The target is a DUF4129 domain-containing protein from Pseudomonadota, possibly just one domain of it: MGILVLASLVGAAWTLWEQSQHDPWLRLLSRARRKLAAAGVAAPAQAPPRELARLAGQHFGSGPRALALQQWLLQLEQLRYAPVASKAASRQQLATLRREFNHLAWPDR

The starting binder is an antibody Fv, numbered sequentially along each chain: VH: QVQLQESGPGLVKPSETLSLTCSVSGASVSSGLWIWIRQPAGKGLEWIGRFFGGEFIDYNPSLRSRVTMSVDTSKNQFSLKLTSVTAADTAVYYCARGDFTNFYLRGGPYWGQGTLVTVSS VL: DIQMTQSPATLSASVGDRVSITCRASQSIRDYLAWYQQKPGKAPKLLIYKASSLLSGVPSRFSGSGSGSEFTLTISSLQPDDFAIYYCQQLDSTPPTFGQGTKVEIK

In silico complex, binder last:
Amino acid sequence: MGILVLASLVGAAWTLWEQSQHDPWLRLLSRARRKLAAAGVAAPAQAPPRELARLAGQHFGSGPRALALQQWLLQLEQLRYAPVASKAASRQQLATLRREFNHLAWPDR
Amino acid sequence: QVQLQESGPGLVKPSETLSLTCSVSGASVSSGLWIWIRQPAGKGLEWIGRFFGGEFIDYNPSLRSRVTMSVDTSKNQFSLKLTSVTAADTAVYYCARGDFTNFYLRGGPYWGQGTLVTVSS
Amino acid sequence: DIQMTQSPATLSASVGDRVSITCRASQSIRDYLAWYQQKPGKAPKLLIYKASSLLSGVPSRFSGSGSGSEFTLTISSLQPDDFAIYYCQQLDSTPPTFGQGTKVEIK
Repeated sequence: MGILVLASLVGAAWTLWEQSQHDPWLRLLSRARRKLAAAGVAAPAQAPPRELARLAGQHFGSGPRALALQQWLLQLEQLRYAPVASKAASRQQLATLRREFNHLAWPDR
Repeated sequence: QVQLQESGPGLVKPSETLSLTCSVSGASVSSGLWIWIRQPAGKGLEWIGRFFGGEFIDYNPSLRSRVTMSVDTSKNQFSLKLTSVTAADTAVYYCARGDFTNFYLRGGPYWGQGTLVTVSS
Repeated sequence: DIQMTQSPATLSASVGDRVSITCRASQSIRDYLAWYQQKPGKAPKLLIYKASSLLSGVPSRFSGSGSGSEFTLTISSLQPDDFAIYYCQQLDSTPPTFGQGTKVEIK
């Protein structure tokens, strides 16, 4: 009983980890999470973009760079969970968000 | 194509609550930055507060004890309540949408037409 | 709160003149400054953001300059359509405060 339950949990965790490595949206979210952690904003590994936006607001305050970062995170969330016109439009928006992330001016505390 | 329209009573009695609603078309209130600003007759502009991402609210500290903002995503509207009003609260009230270019906050490029609220004894 | 002080309060000029309006902040706001134009009975219209960036559709006779705590809006050749009140707004900290306004009157 215990060994089978543990093996099932390990298998599920490995599957989720492998899926995240192949999903470009999850990869971009991981980049954002790592950069937030480097700036002092620690978050759970499964934190969604809205939770990251809330934590960033708590850490950086309400200045214009913090608002821009929160806006970017909320757009990332909307891309994943909002109705989309097409897969091609979704891929283009993700590429745009990835480019914007590379040029984001990060808030200073 | 973003359009904003203020609505609410034009006359409010002293000590009561001023309630206004901004109806939005061409954008979703659940994303972006939504703002209330007021302007007393012949005077300058005063920022009241902003609503960001459906969840994040900041108020002008001078009004914080009397102001509440809220959003109704199903109607695509956001609202302002200001309690315990006096004649000093008589003003044109504007709703506005903030915007970003290259993740730089541009202020308010989109404004409603404004609605006059008179606090009359 | 960051105080924004505009000068002059009123400016009279002729069509074709070059006019300038100054806005001073009580502390550094970096380049987080916007300029607005407001005509009677209308909502303010955003002209310039980031101290010097023109919003799309705004005539090129409008320009902004400055950084830190002192900023200038310049109209290079005043037109009849430019009769209005102009406001600056800082966006560096909450509350994002406005200047008291400058009225531009055409002679």

All structures and effects described here come from a predictive model, not from measurement, and real binding may differ.

The first design combines heavy-chain G32Q and F103S. Gly32 grazes target Gln71, while Phe103 rests against target Ala68, Trp72, Glu100 and Leu104. True or false: this variant is predicted to bind less tightly than the starting antibody. True. The model cannot place it reliably, so its contacts are unknown. Glutamine may crowd a spot that glycine fits, or polar serine may suit the largely hydrophobic patch poorly.

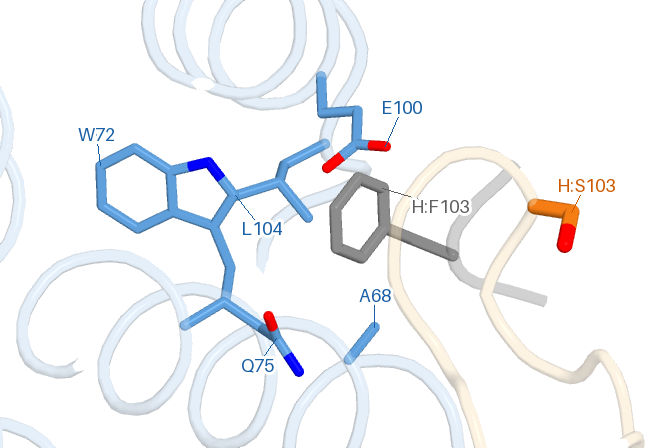
Heavy-chain F103S near target Ala68, Trp72 and Leu104, with the old side chain gray, the new one orange and target residues blue. These views use one predicted model apiece and draw its polar contacts as dashes; the text counts only contacts that most of the models share.

The starting antibody remains the incumbent, the best design so far, on which each new design is built. Heavy-chain L33R changes a residue with no steady target contact, and light-chain Y32M removes a ring lying against target Pro64. Will the target be bound less tightly? Yes, far less tightly in the prediction, with no dependable pose. Aromatic rings stack well on proline, so methionine may be a poor substitute; arginine might also disturb its own loop.

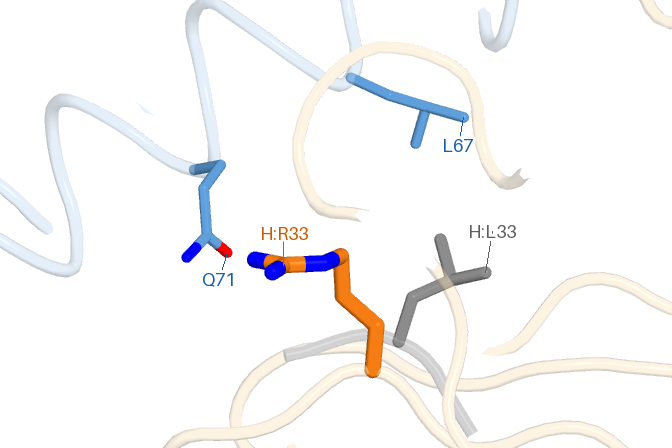
Heavy-chain L33R, overlaid on the parent pose, near target Leu67 and Gln71.

Heavy-chain F56L shrinks a residue touching target Ala53 and Arg54, while heavy-chain F103Y adds a hydroxyl to the ring beside target Trp72 and Leu104. Do they improve recognition? No, predicted recognition worsens sharply, and the binding geometry is uncertain. Burying an unpartnered hydroxyl could be costly, though either mutation may be responsible.

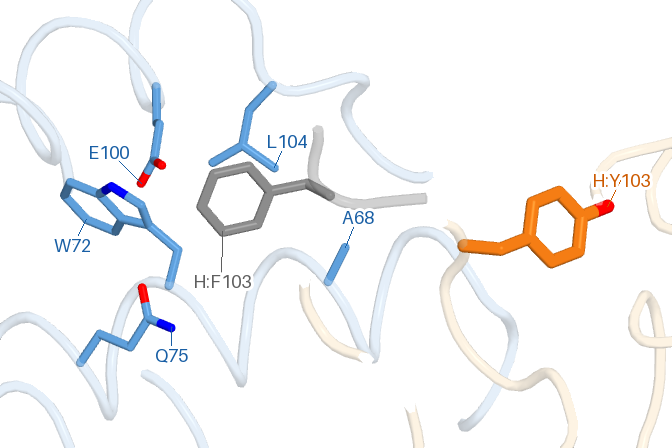
Heavy-chain F103Y, overlaid on the parent pose, near target Trp72, Glu100 and Leu104.

Heavy-chain Arg50 hydrogen-bonds to the backbone of target Ser62 and lies along target Leu67. Is R50K, together with heavy-chain F103L at the Trp72 patch, likely to hurt the interaction? Yes, it is expected to hurt badly. No reliable complex emerges. Lysine keeps the charge but lacks arginine's flat, multi-donor tip, which may matter here.

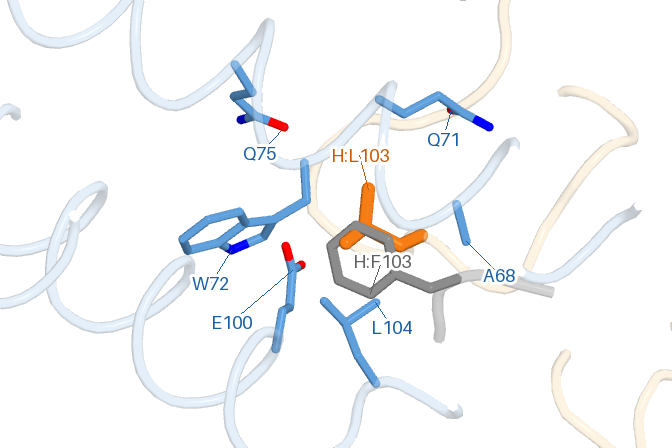
Heavy-chain F103L near target Ala68, Trp72 and Leu104.

Heavy-chain F103M puts a flexible side chain at that same patch, and light-chain T94Y replaces a hydrogen-bond partner of target Ser62. How would binding shift? It would likely weaken greatly. The model settles on no clear arrangement, but tyrosine's hydroxyl sits much farther from the backbone than threonine's and may overshoot the serine.

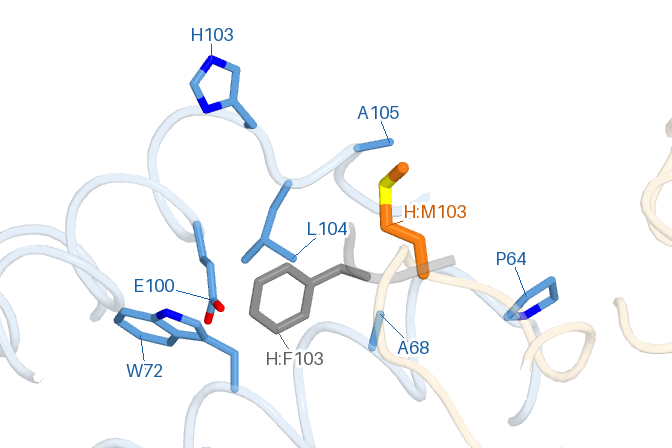
Heavy-chain F103M near target Ala68, Trp72 and Leu104.

Heavy-chain F52Y alters a ring nestled among target Leu67, Gln70, Gln71 and Leu74. Heavy-chain G53R adds a side chain where the backbone hydrogen-bonds to target Arg50. True or false: the variant is predicted to bind less tightly than the incumbent. True, and its pose is unresolved. The new arginine could repel target Arg50, or the extra hydroxyl could crowd the helix.

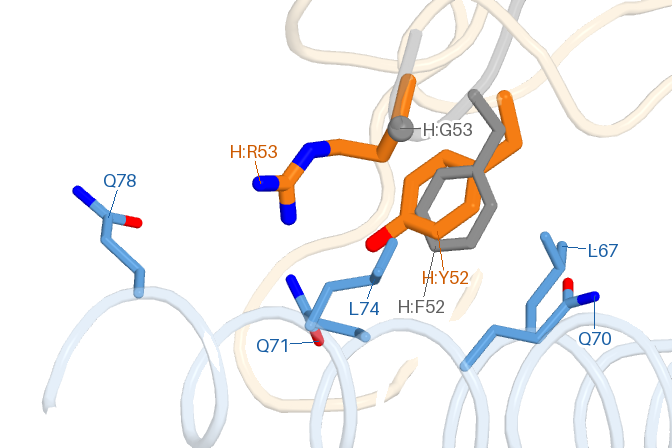
Heavy-chain F52Y and G53R near target Leu67, Gln70, Gln71 and Leu74.

Heavy-chain Phe100 covers target Leu67, Ala68 and Gln71, and light-chain Asp92 brushes target Gly63 and Pro64. Will the target be bound less tightly after F100Y and D92W? Yes, the model expects much weaker binding and offers no trustworthy pose. Both mutations add bulk, perhaps more than these sites can hold.

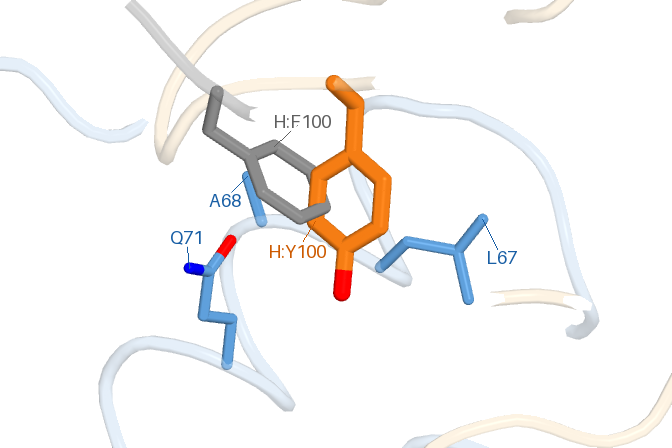
Heavy-chain F100Y near target Leu67, Ala68 and Gln71.

Heavy-chain G32L enlarges the glycine next to target Gln71, and light-chain Y32D trades the ring on target Pro64 for a carboxylate. Does the pair improve recognition? No, computed recognition worsens, with the docking left uncertain. Aspartate might attract nearby target Arg65 but offers proline little surface, and leucine, like glutamine earlier, may be too large for the glycine's place.

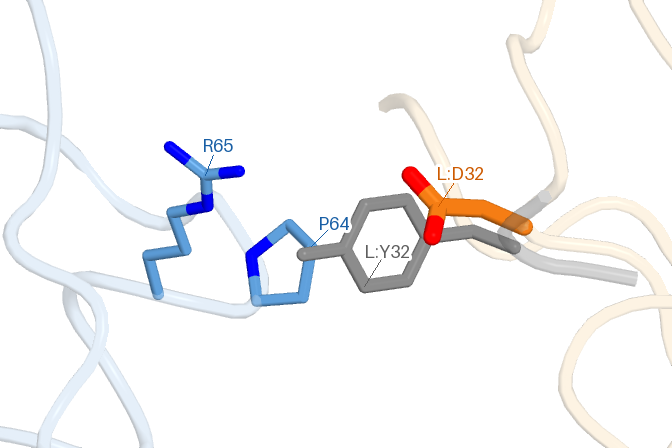
Light-chain Y32D, overlaid on the parent pose, near target Pro64 and Arg65.

Heavy-chain R50Y replaces the arginine that reaches target Ser62 and Leu67, and heavy-chain F103L again changes the contact with target Trp72. Is this likely to harm the interaction? Yes, severe harm is predicted, and no credible pose is found. Tyrosine may miss the backbone hydrogen bond, but both Arg50 variants carry F103L, so the causes cannot be separated.

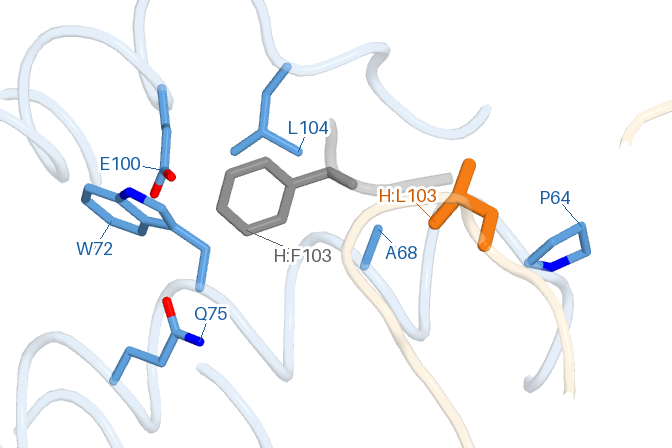
Heavy-chain F103L, overlaid on the parent pose, near target Ala68, Trp72 and Leu104.

Heavy-chain Ser31 lightly touches target Gln78, while heavy-chain Leu33 makes no consistent contact. How would binding shift with S31F and L33V? It would probably weaken a great deal. With no firm placement, the cause is unclear: phenylalanine may suit a polar neighbor poorly, or Leu33 may support the loop's shape.

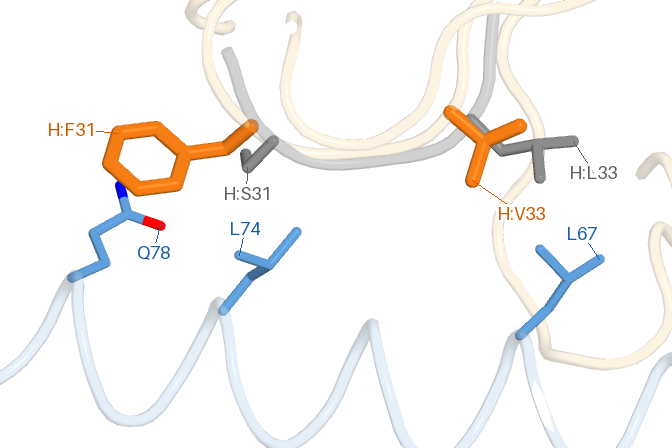
Heavy-chain S31F and L33V, overlaid on the parent pose, near target Leu67, Leu74 and Gln78.

Heavy-chain D58L removes a charge that skims target Ser62, and heavy-chain F100M removes the ring over target Leu67, Ala68 and Gln71. True or false: predicted binding is weaker than the incumbent's. True, by a wide margin, and the complex is poorly defined. Leucine's side chain cannot hydrogen-bond to serine, and methionine may not reproduce phenylalanine's flat fit.

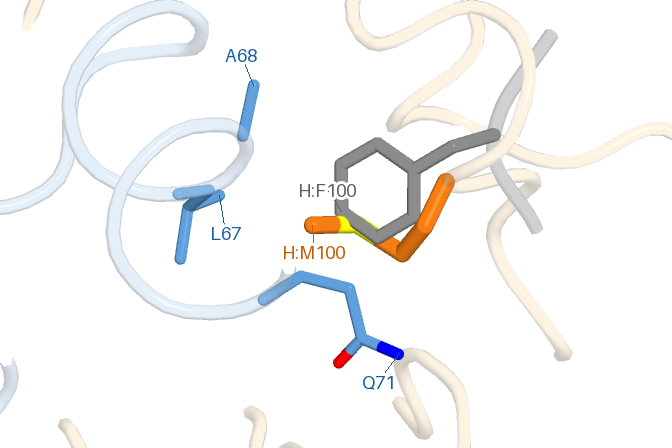
Heavy-chain F100M near target Leu67, Ala68 and Gln71.

Heavy-chain F52L and F56I make two aromatic residues aliphatic. Phe52 meets target Leu67, Gln70, Gln71 and Leu74, and Phe56 meets target Ala53 and Arg54. Will the target be bound less tightly? No, more tightly, according to the model. Leu52 keeps all four neighbors, while Ile56 has no lasting contact. Elsewhere, heavy-chain Ile57 now packs against target Leu67, heavy-chain Asp58 hydrogen-bonds to target Ser62, and heavy-chain Leu105 meets target Pro64. The smaller side chains may let the antibody seat better, though neither can be credited alone. This design becomes the incumbent.

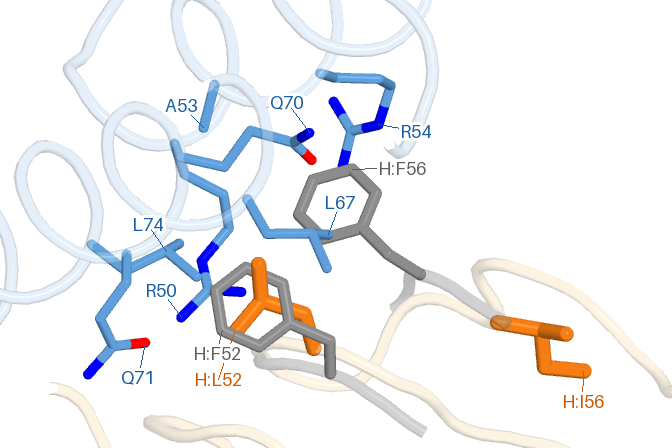
Heavy-chain F52L and F56I near target Ala53, Arg54, Leu67, Gln71 and Leu74.

On this background, heavy-chain F103M and light-chain Y32L replace the rings at the target's Trp72 patch and Pro64, respectively. Do they improve recognition? No, predicted recognition declines. Met103 still touches target Ala68, Trp72, Glu100 and Leu104, and Leu32 still touches Pro64, so the contacts do not explain the drop. Leucine may simply fit proline less well than tyrosine does.

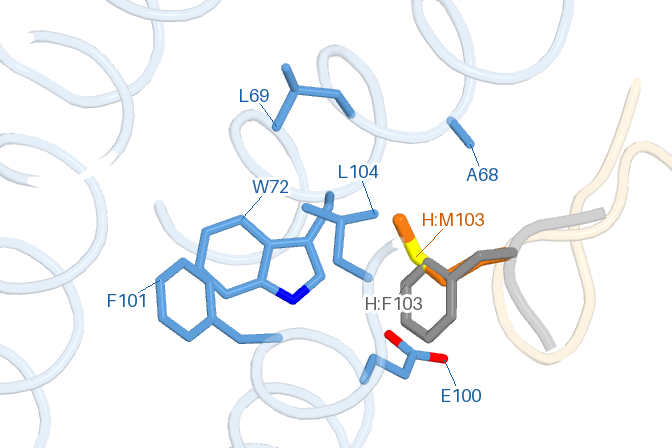
Heavy-chain F103M near target Ala68, Trp72, Glu100 and Leu104.

Heavy-chain G53I puts a branched side chain where the backbone bonds to target Arg50, and light-chain D92F replaces the aspartate at the edge of target Pro64. Are they likely to hurt the interaction? Yes, considerably, in a prediction that yields no secure pose. Glycine may allow a backbone shape that isoleucine resists, and phenylalanine may crowd the proline.

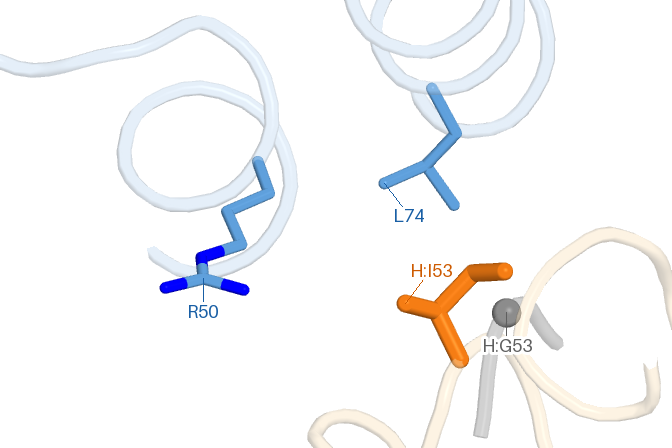
Heavy-chain G53I near target Arg50 and Leu74.

In the incumbent, heavy-chain Ser31 hydrogen-bonds to target Gln78, and heavy-chain Phe103 still lies against target Ala68, Trp72, Glu100 and Leu104. How would binding shift with S31N and F103G? It would probably strengthen. Asn31 keeps the hydrogen bond, while Gly103 only grazes Ala68 and Leu104. The ring is evidently dispensable here, so earlier losses involving this position may reflect the particular replacements or their partner mutations. Asparagine may pair better with glutamine, or glycine may relax the loop. Both mutations carry into the new incumbent.

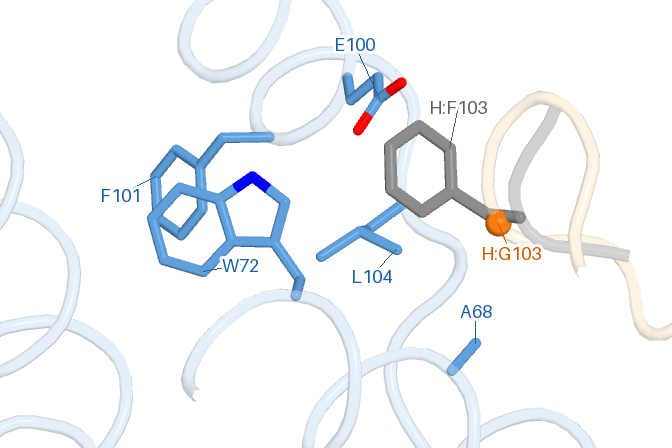
Heavy-chain F103G near target Ala68, Trp72 and Leu104.

Heavy-chain G53Y enlarges the glycine bonded to target Arg50, and light-chain R30D reverses a positive charge close to target Arg65. True or false: this variant is expected to bind less tightly than the incumbent. True, and by a lot. Asp30 forms a salt bridge with Arg65 and Tyr53 reaches target Leu74, but position 53 loses its backbone hydrogen bond. Also gone are heavy-chain Ser30's backbone bond to target Arg50, heavy-chain Leu52's contact with target Leu67 and heavy-chain Leu105's with target Pro64. Tyrosine plausibly pushes the antibody out of position, outweighing any benefit from the charge pair.

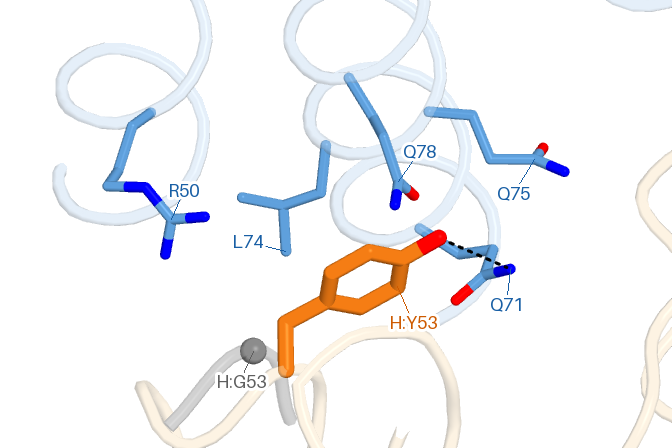
Heavy-chain G53Y near target Arg50, Gln71 and Leu74.

Heavy-chain L52R brings charge among target Leu67, Gln70, Gln71 and Leu74, while light-chain L91H changes a slight contact with target Pro64. Will the target be bound less tightly? Yes, the computed loss is large, and the orientation is uncertain. Burying arginine between leucines is probably costly, though histidine may contribute.

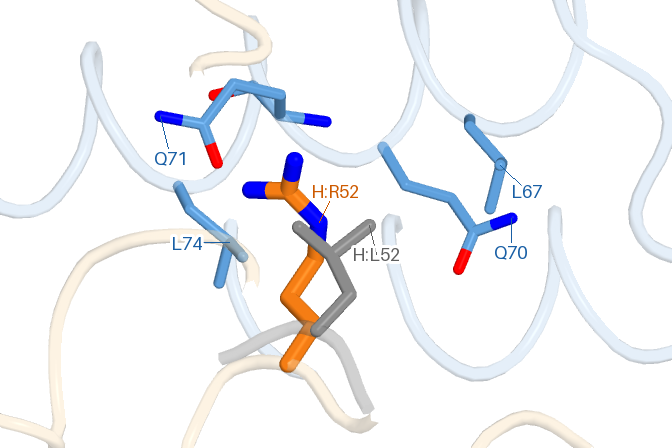
Heavy-chain L52R, overlaid on the parent pose, near target Leu67, Gln70, Gln71 and Leu74.

Heavy-chain G108A adds a methyl group to a residue without steady target contact, and light-chain D92N neutralizes the aspartate brushing target Pro64. Do they improve recognition? No, predicted recognition is essentially unchanged. Ala108 likewise makes no steady contact, and Asn92 brushes the same proline, suggesting that the charge matters little. The incumbent stays.

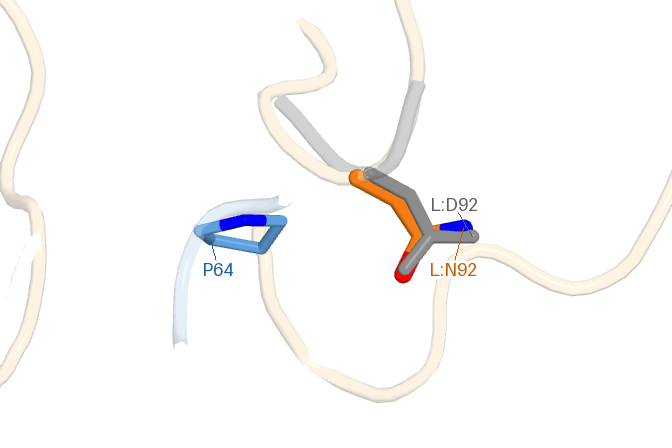
Light-chain D92N near target Pro64.

The best design overall carries heavy-chain S31N, F52L, F56I and F103G, and is predicted to bind far better than the starting antibody, with a moderately confident interface: VH: QVQLQESGPGLVKPSETLSLTCSVSGASVSNGLWIWIRQPAGKGLEWIGRFLGGEIIDYNPSLRSRVTMSVDTSKNQFSLKLTSVTAADTAVYYCARGDFTNGYLRGGPYWGQGTLVTVSS VL: DIQMTQSPATLSASVGDRVSITCRASQSIRDYLAWYQQKPGKAPKLLIYKASSLLSGVPSRFSGSGSGSEFTLTISSLQPDDFAIYYCQQLDSTPPTFGQGTKVEIK

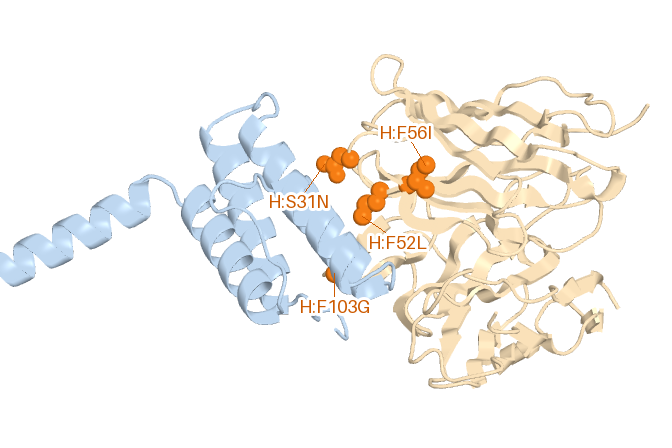
The final complex, with the target pale blue, the binder pale orange and side chains that differ from the start as orange spheres.

The predictions favor hydrophobic coverage of the target helix around Leu67. Heavy-chain Leu52 spans Leu67, Gln70, Gln71 and Leu74, heavy-chain Phe100 covers Leu67, Ala68 and Gln71, and heavy-chain Ile57 joins them at Leu67. Target Pro64 is met by light-chain Tyr32 and heavy-chain Leu105. Around this core, the model favors hydrogen bonds: heavy-chain Arg50 and Asp58 to target Ser62, heavy-chain Asn31 to target Gln78, the backbones of heavy-chain Ser30 and Gly53 to target Arg50, and the backbone of heavy-chain Gly32 to target Gln71.

Aromatic rings appear unnecessary at heavy-chain 52, 56 and 103. The predictions disfavor designs that enlarge heavy-chain Gly32 or Gly53, put charge at heavy-chain 52, add a large ring at light-chain 92, or replace heavy-chain Leu33, Arg50 or Phe100 or light-chain Tyr32. Since every mutation came paired with another, these preferences remain inferences.